User: The target is mitochondrial glutaredoxin-related protein 5 from Bursaphelenchus xylophilus, possibly just one domain of it: MLRQLFSIAVSQGRRFATTPQLLGNLSPQLKSKIQGLVDQGDVVLFMKGSPEQPMCGFSKTAKMILEFHQIPFKSVDVLVDEDVRNGIKEYSDWPTIPQLYVKGQFVGGSDILLQMHKDGELTEMFQSHGIKSKFSDQDK

The starting binder is a nanobody: QVQLVESGGGLVQPGRSLRLSCAASGYKLRLHVTAWYRQAPGKQRELVASIYPGGITRYADSVKGRFTISRDNGKNTVYLQMNSLKPEDTAVYYCNVKTPGYWGQGTQVTVSS

A model of the two together, with the target as the first chain:
Amino acid sequence: MLRQLFSIAVSQGRRFATTPQLLGNLSPQLKSKIQGLVDQGDVVLFMKGSPEQPMCGFSKTAKMILEFHQIPFKSVDVLVDEDVRNGIKEYSDWPTIPQLYVKGQFVGGSDILLQMHKDGELTEMFQSHGIKSKFSDQDK
Amino acid sequence: QVQLVESGGGLVQPGRSLRLSCAASGYKLRLHVTAWYRQAPGKQRELVASIYPGGITRYADSVKGRFTISRDNGKNTVYLQMNSLKPEDTAVYYCNVKTPGYWGQGTQVTVSS
């Protein structure tokens, strides 16, 4: 059941290469705007609402995980720009919000973040990008 | 310092299988999204399969049920098992960690009767 729903969403956002003009659903202008948003900081969270006022539980979960690990991040509230909201899904080939980017790399949504948090892998993932977190000195 | 090396391509008859490998150095694949893409002559590069931290996988509809992405964390290698190959699977296959600008040379898969 979940895989079928997921497949439908993926097939709408398929076809991706690095910074591609390949999907046809992103104008060059929108793609450039999204690239700039992704690149605005080392850690960028596309979310519904702001960190101060998350507007959905998944966005709240992602924000809380980053704050628990003391990761500085920039946020993009996709509710204020429908073109960005739809475009970021095409850009990442990932059908839902929130979306986390680290050093320009798409990491995943709230479910991936939560899984990595539970498995104790987030500190090491951020360290692999040269990003210190609350627990970065404890894993020796 | 980060390197991804694709291998395992070749010429095979339709209906046969191949396993592609994406070996990484300087980068732990278990912590990141790794994806296989392919590009056929005259076509744009397309996503084939992804594996996420925790082992979650996603597939393009055109390969579901025939291809399996997997990861061996001990060897720091991601695999694409391609079964029941068809001529339309002919392409150069690339692995990528969904980071802009990091494409290797790829590995050629040719399915021909």

Where does it sit?

Expert: Every structure and binding outcome here comes from computation, not experiment. Numbering runs sequentially along each chain, without an antibody scheme.

The nanobody covers a target strand, Q105 to V107, and the neighbouring helices and loops. In CDR1, K28 and R30 form salt bridges with the target's acidic E121/E124 patch, while Y27 and H32 hydrogen-bond to target Q105. CDR2 rests on target W94, I112 and M116. CDR3 runs along the strand, with K98 pairing backbone to backbone with target F106.

Each round is compared with the baseline, the best design so far.

User: In CDR2, P53 packs against target I112 and M116, and R58 against target W94. Can a variant with P53→M and R58→W out-bind the baseline?

Expert: No, it is predicted to fall far short. No reliable pose emerges, so there are no new contacts to read. Losing proline's rigidity or arginine's charge could matter, but this round cannot separate them.

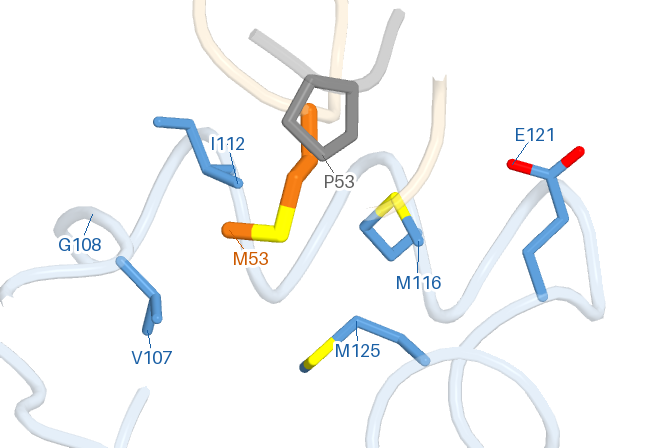
P53→M near target I112, M116 and M125, with the old side chain gray, the new one orange and target residues blue. Each close-up shows one of several predicted models, with close polar atoms joined by dashes; the description keeps to bonds found in a majority of the models.

User: G101 in CDR3 only grazes target T18. With G101→N, would the complex be more or less stable?

Expert: Less stable, by prediction, and its placement becomes uncertain. So slight a contact explains little; perhaps the loop needs glycine's backbone freedom.

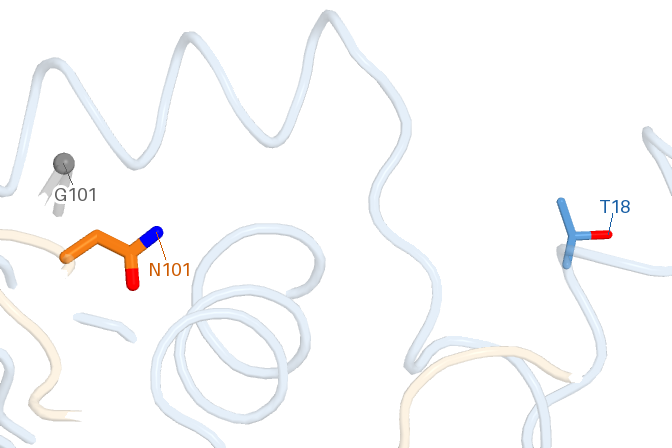
G101→N beside target T18.

User: Take R58→Y alone, at the binder's contact with target W94. Is it expected to keep, gain or lose binding?

Expert: It is likely to lose a great deal, and no dependable pose is found. Arginine can lay its flat, charged tip against a tryptophan ring, and a neutral aromatic is apparently no substitute.

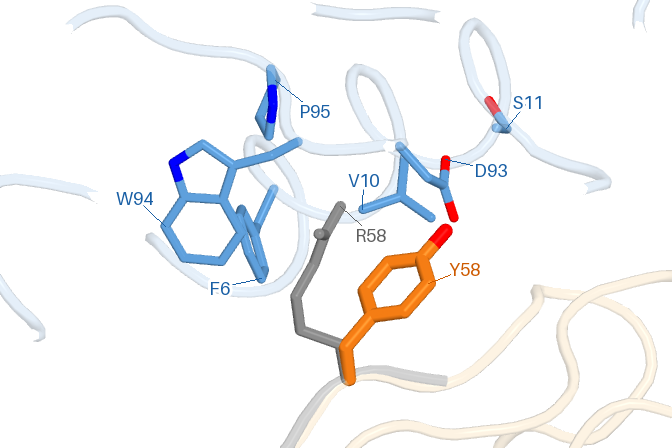
R58→Y overlaid on the baseline pose, near target D93, W94 and P95.

User: P100 in CDR3 brushes target T19 and G104. What would you expect from P100→G?

Expert: Expect weaker binding. The pose shifts, and G100 makes no lasting contact. Binder V97 and T99 lose their hydrogen bonds to target Q105, and binder W103 leaves target T18. Proline probably braces the loop so that its neighbours can engage.

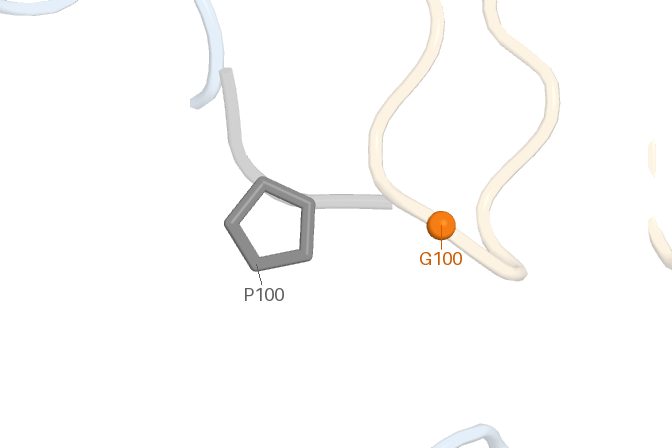
P100→G, with no target residue near enough to be drawn.

User: Y52 in CDR2 lies against target W94 and I112. If Y52→I were made, would binding suffer?

Expert: Yes, it is predicted to suffer. The nanobody adopts a different pose, with I52 on target F106. Hydrophobicity alone seems insufficient, and spanning the original pair may take a broad ring.

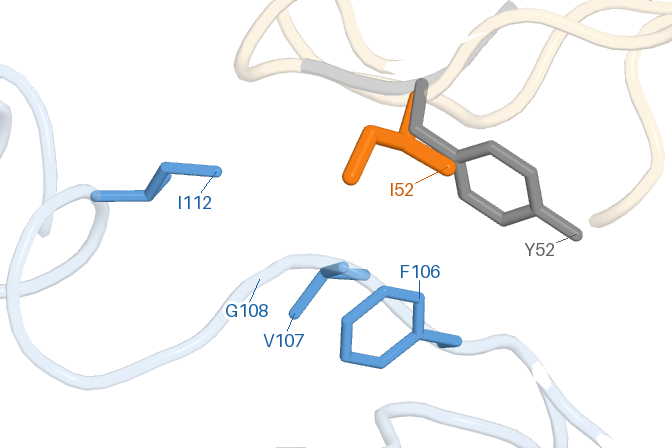
Y52→I in the variant's pose, near target F106, V107 and I112.

User: L31 in CDR1 nestles against target E121, E124 and M125. Can L31→F out-bind the baseline?

Expert: No, it falls short in the prediction, with no trustworthy pose. A rigid, larger ring may not fit where leucine meets the methionine and the glutamates' carbon chains.

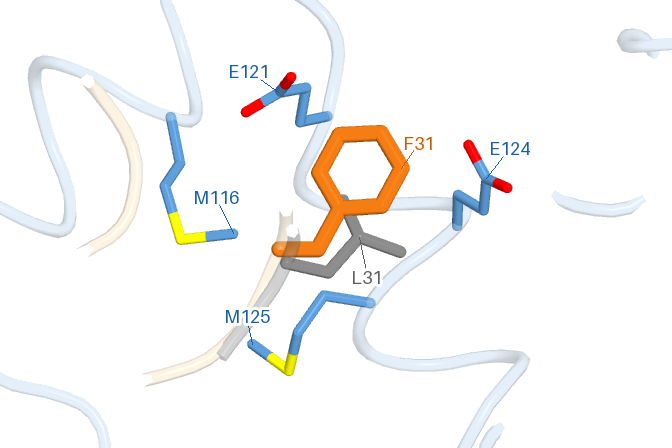
L31→F overlaid on the baseline pose, near target E121, E124 and M125.

User: Y27 in CDR1 hydrogen-bonds to target Q105. Would Y27→H make the complex more or less stable?

Expert: More stable, as modelled, so this becomes the baseline. H27 keeps the bond while the pose shifts. Binder K98 gains a salt bridge with target D93. Binder H32 now packs on target Q105 and hydrogen-bonds to target H129, reversing its earlier roles, and binder T99 loses its bond to target Q105. The shorter side chain may let the nanobody settle more favorably.

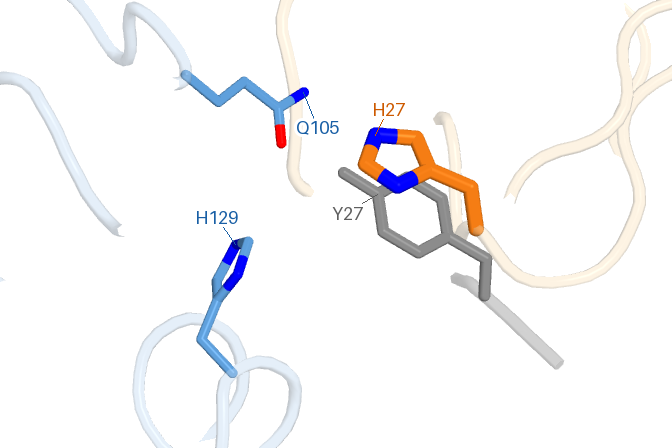
Y27→H beside target Q105 and H129.

User: V33 in CDR1 makes only glancing contact with target F106 and V107. Should V33→P keep, gain or lose binding?

Expert: It is predicted to keep about the same binding, and the baseline stays. P33 packs on target V107. Binder H32 trades its hydrogen bond to target H129 for bonds to target Q105 and S128, while binder P53 leaves target I112. The gains and losses plausibly cancel.

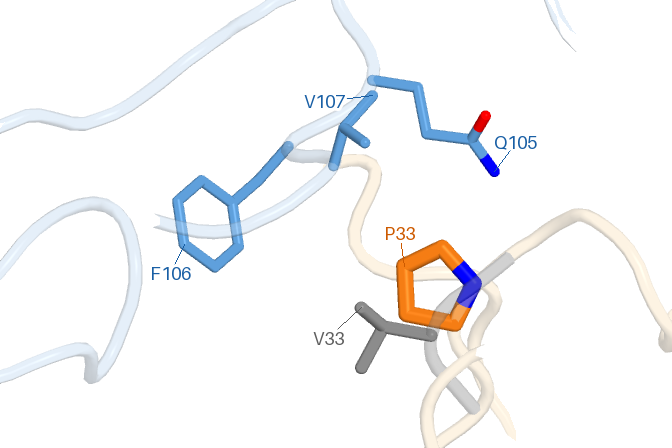
V33→P beside target Q105, F106 and V107.

User: Binder R30 forms salt bridges with target E121 and E124. Binder H32 touches target Q105 and M125 and bonds to target H129. What would you expect from R30→H with H32→E?

Expert: Expect much weaker binding, with no credible pose. Together they remove a positive charge and add a negative one near an acidic patch. That is a likely cause, though neither substitution's share is known.

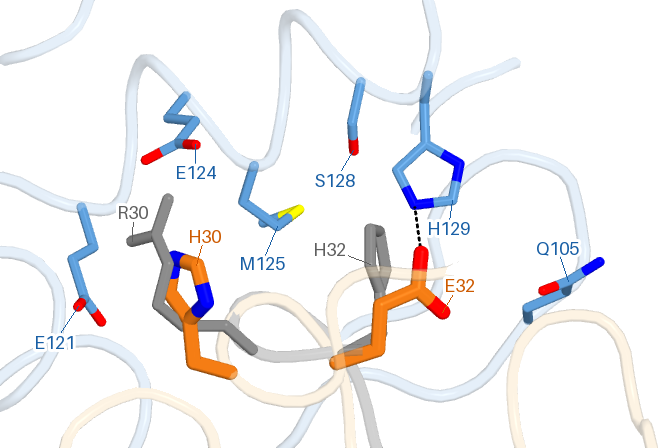
R30→H and H32→E near target E121, E124, M125 and H129.

User: Binder Y52 rests on target W94 and I112, and binder T99 now just skims target Q105. Would binding suffer with Y52→F and T99→Y?

Expert: No, predicted binding improves, and both enter the baseline. F52 keeps the same partners without a hydroxyl, while Y99 packs against target G104 and Q105. The added surface at 99 could explain the gain, but neither substitution is tested alone.

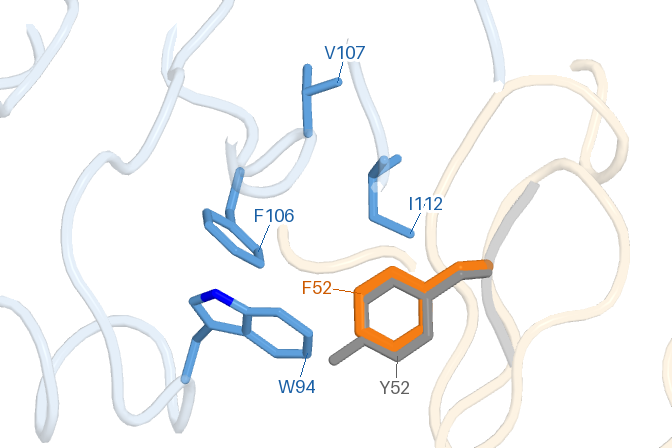
Y52→F near target W94, F106, V107 and I112.

User: Binder R58 now lies against target W94 and P95. Can R58→K out-bind the baseline?

Expert: No, it is computed to fall far short, and the pose is unresolved. Lysine keeps the charge, so charge alone looks insufficient. Since tyrosine also fares badly, the site probably wants arginine's combination of reach, flatness and charge.

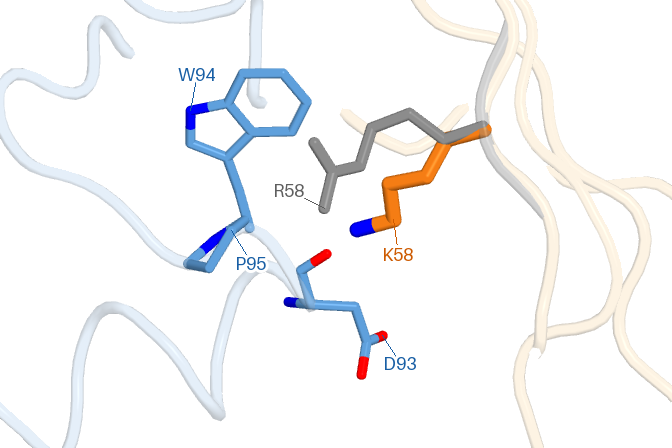
R58→K overlaid on the baseline pose, near target D93, W94 and P95.

User: Binder V33 now packs on target F106, and binder F52 on target W94 and I112. With V33→P and F52→Y, is the complex more or less stable?

Expert: About equally stable in the model, so neither is kept. P33 meets target V107, while Y52 holds both partners and adds target F106. Either aromatic ring seems acceptable at 52.

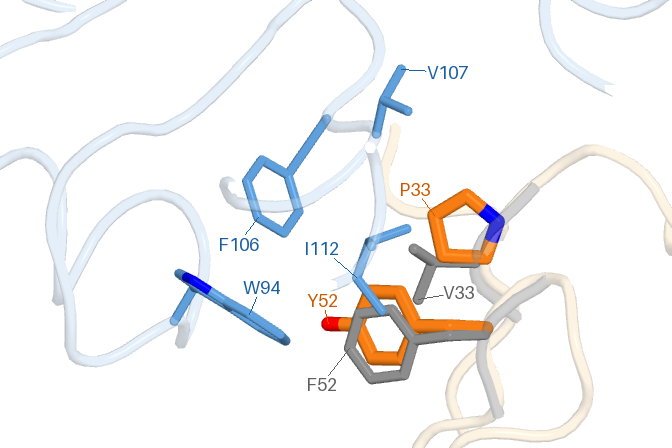
V33→P and F52→Y near target W94, F106, V107 and I112.

User: Binder K98 pairs backbones with target F106, packs against it, bonds to target S92's backbone and forms a salt bridge with target D93. Binder Y99 covers target G104 and Q105. Would K98→H with Y99→T keep, gain or lose binding?

Expert: A large loss is predicted. The pose shifts: H98 turns to target Q105, while T99 touches target S92 and takes over the backbone pairing with target F106. Binder H27 loses its bond to target Q105. CDR3 appears to slip by one residue and forfeit the salt bridge, though either substitution could contribute.

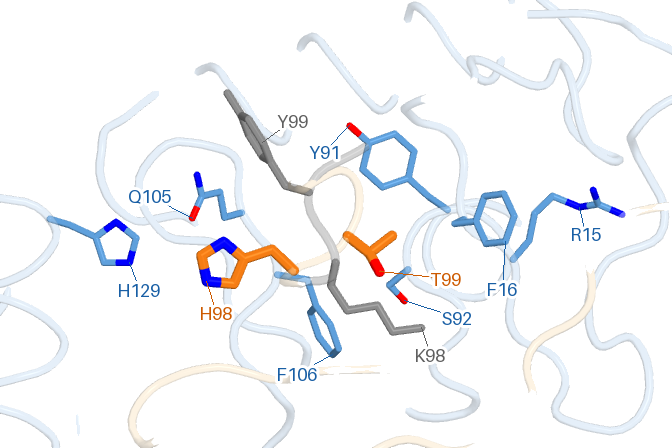
K98→H and Y99→T in the variant's pose, near target S92, Q105 and F106.

User: Binder H27 bonds to target Q105, and binder V33 touches target F106. What would you expect from H27→Y with V33→P?

Expert: Expect roughly unchanged binding, leaving the baseline in place. The pose shifts, Y27 keeps the bond, and P33 meets target V107. Binder H32 again exchanges its bond to target H129 for bonds to target Q105 and S128. Histidine's earlier advantage at 27 may therefore depend on its surroundings.

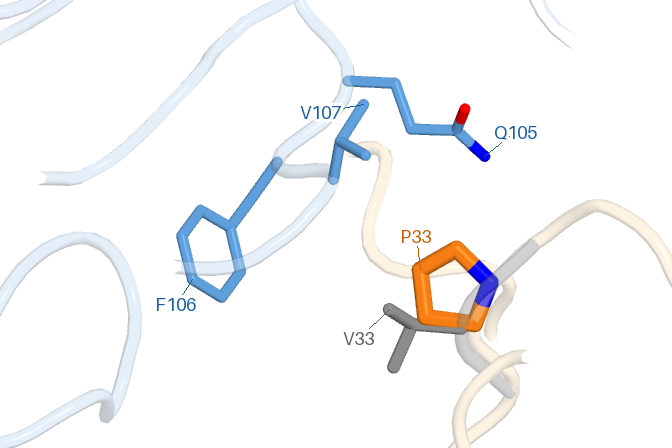
V33→P in the variant's pose, beside target Q105, F106 and V107.

User: Binder R58 contacts target W94 and P95, and binder P100 now rests on target Y91. Would binding suffer with R58→Y and P100→H?

Expert: Yes, severely, according to the prediction, and no convincing pose remains. R58→Y alone is already costly in an earlier design, so this says little about histidine at 100.

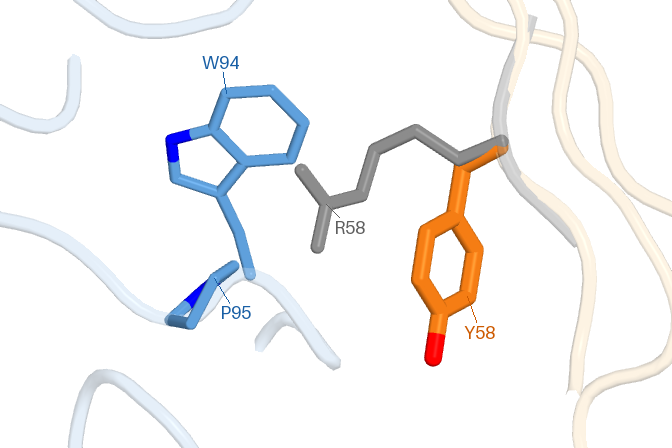
R58→Y overlaid on the baseline pose, beside target W94 and P95.

User: Binder F52 spans target W94 and I112, while binder K98 holds target S92, D93 and F106. Can F52→P with K98→H out-bind the baseline?

Expert: No, it is expected to fall far behind, with no well-defined pose. The pair removes both an aromatic contact and a long cationic side chain, and either loss might be enough.

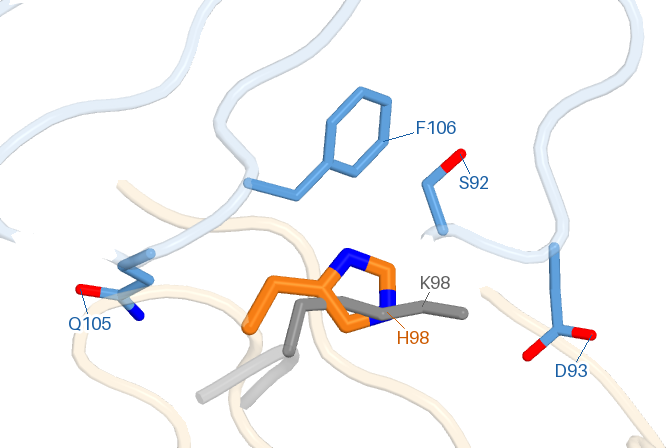
K98→H overlaid on the baseline pose, near target S92, D93, Q105 and F106.

User: Binder R30 pairs with target E121 and E124, and binder F52 with target W94 and I112. Would R30→G with F52→L make the complex more or less stable?

Expert: Much less stable, as computed. The pose shifts, G30 has no consistent partner, and L52 moves to target F106 and V107. Binder H27 loses target Q105 and binder L31 loses target E121, although binder H32 bonds to target S128. Leucine's drift resembles isoleucine's, suggesting again that 52 needs a ring, but the missing salt bridges may matter as much.

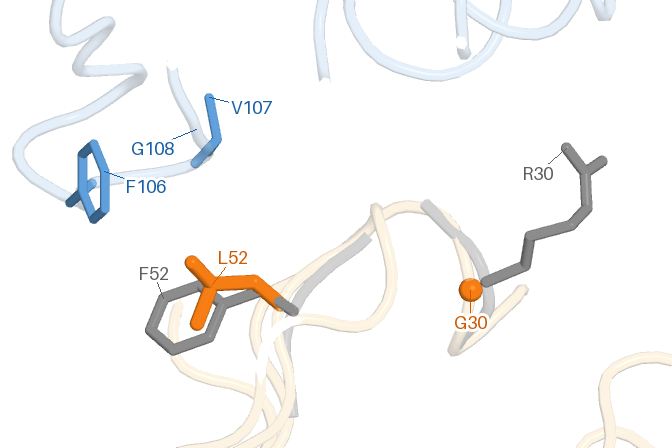
R30→G and F52→L in the variant's pose, near target F106, V107 and G108.

User: Binder P53 sits on target I112 and M116, and binder K98 engages target S92, D93 and F106. Should P53→M with K98→V keep, gain or lose binding?

Expert: It is predicted to lose binding, in a different pose. M53 lands on target Q105, V107 and M125, and V98 on target A17, T18 and P20. Valine cannot form lysine's salt bridge, which may help unseat the nanobody, but the two effects are entangled.

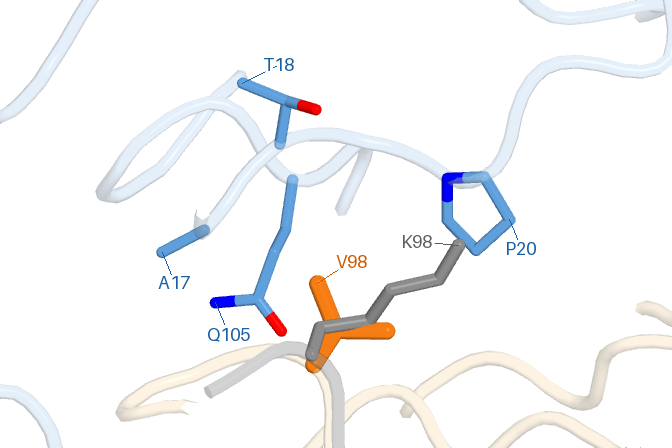
K98→V in the variant's pose, near target A17, T18 and P20.

User: Which design is best overall?

Expert: The baseline carrying Y27→H, Y52→F and T99→Y: QVQLVESGGGLVQPGRSLRLSCAASGHKLRLHVTAWYRQAPGKQRELVASIFPGGITRYADSVKGRFTISRDNGKNTVYLQMNSLKPEDTAVYYCNVKYPGYWGQGTQVTVSS

Its predicted binding is far better than the starting design's, with moderate confidence in the modelled interface.

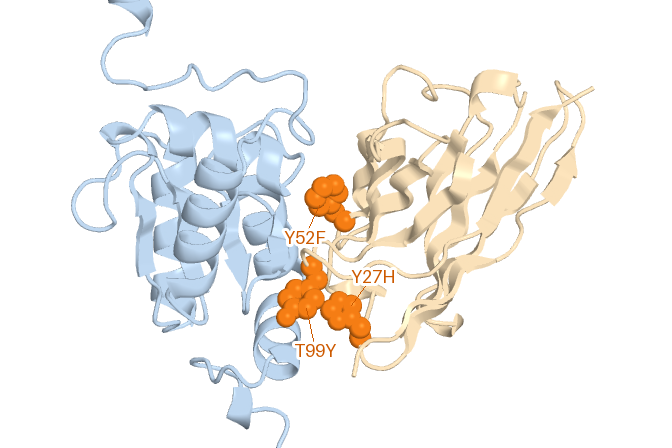
The final complex, with the target pale blue, the binder pale orange and side chains that differ from the start as orange spheres.

User: What does this target want from a binder?

Expert: Around target W94 and I112, the predictions favor arginine at binder 58 and an aromatic ring at 52. Along the target strand, they favor a hydrogen-bonding residue at 27, and lysine at 98 to reach target D93 while its backbone pairs with target F106. At the target's acidic helix, they favor arginine at 30 beside leucine at 31. The evidence for K98 and R30, like that for Y99 and P53, comes only from paired substitutions.

The predictions also favor keeping P100 and G101, probably for loop shape, while 33 accepts valine or proline. They argue against replacing R58 even with lysine, putting an aliphatic residue at 52, enlarging L31 to phenylalanine, or making CDR1 more negative beside the target's glutamates.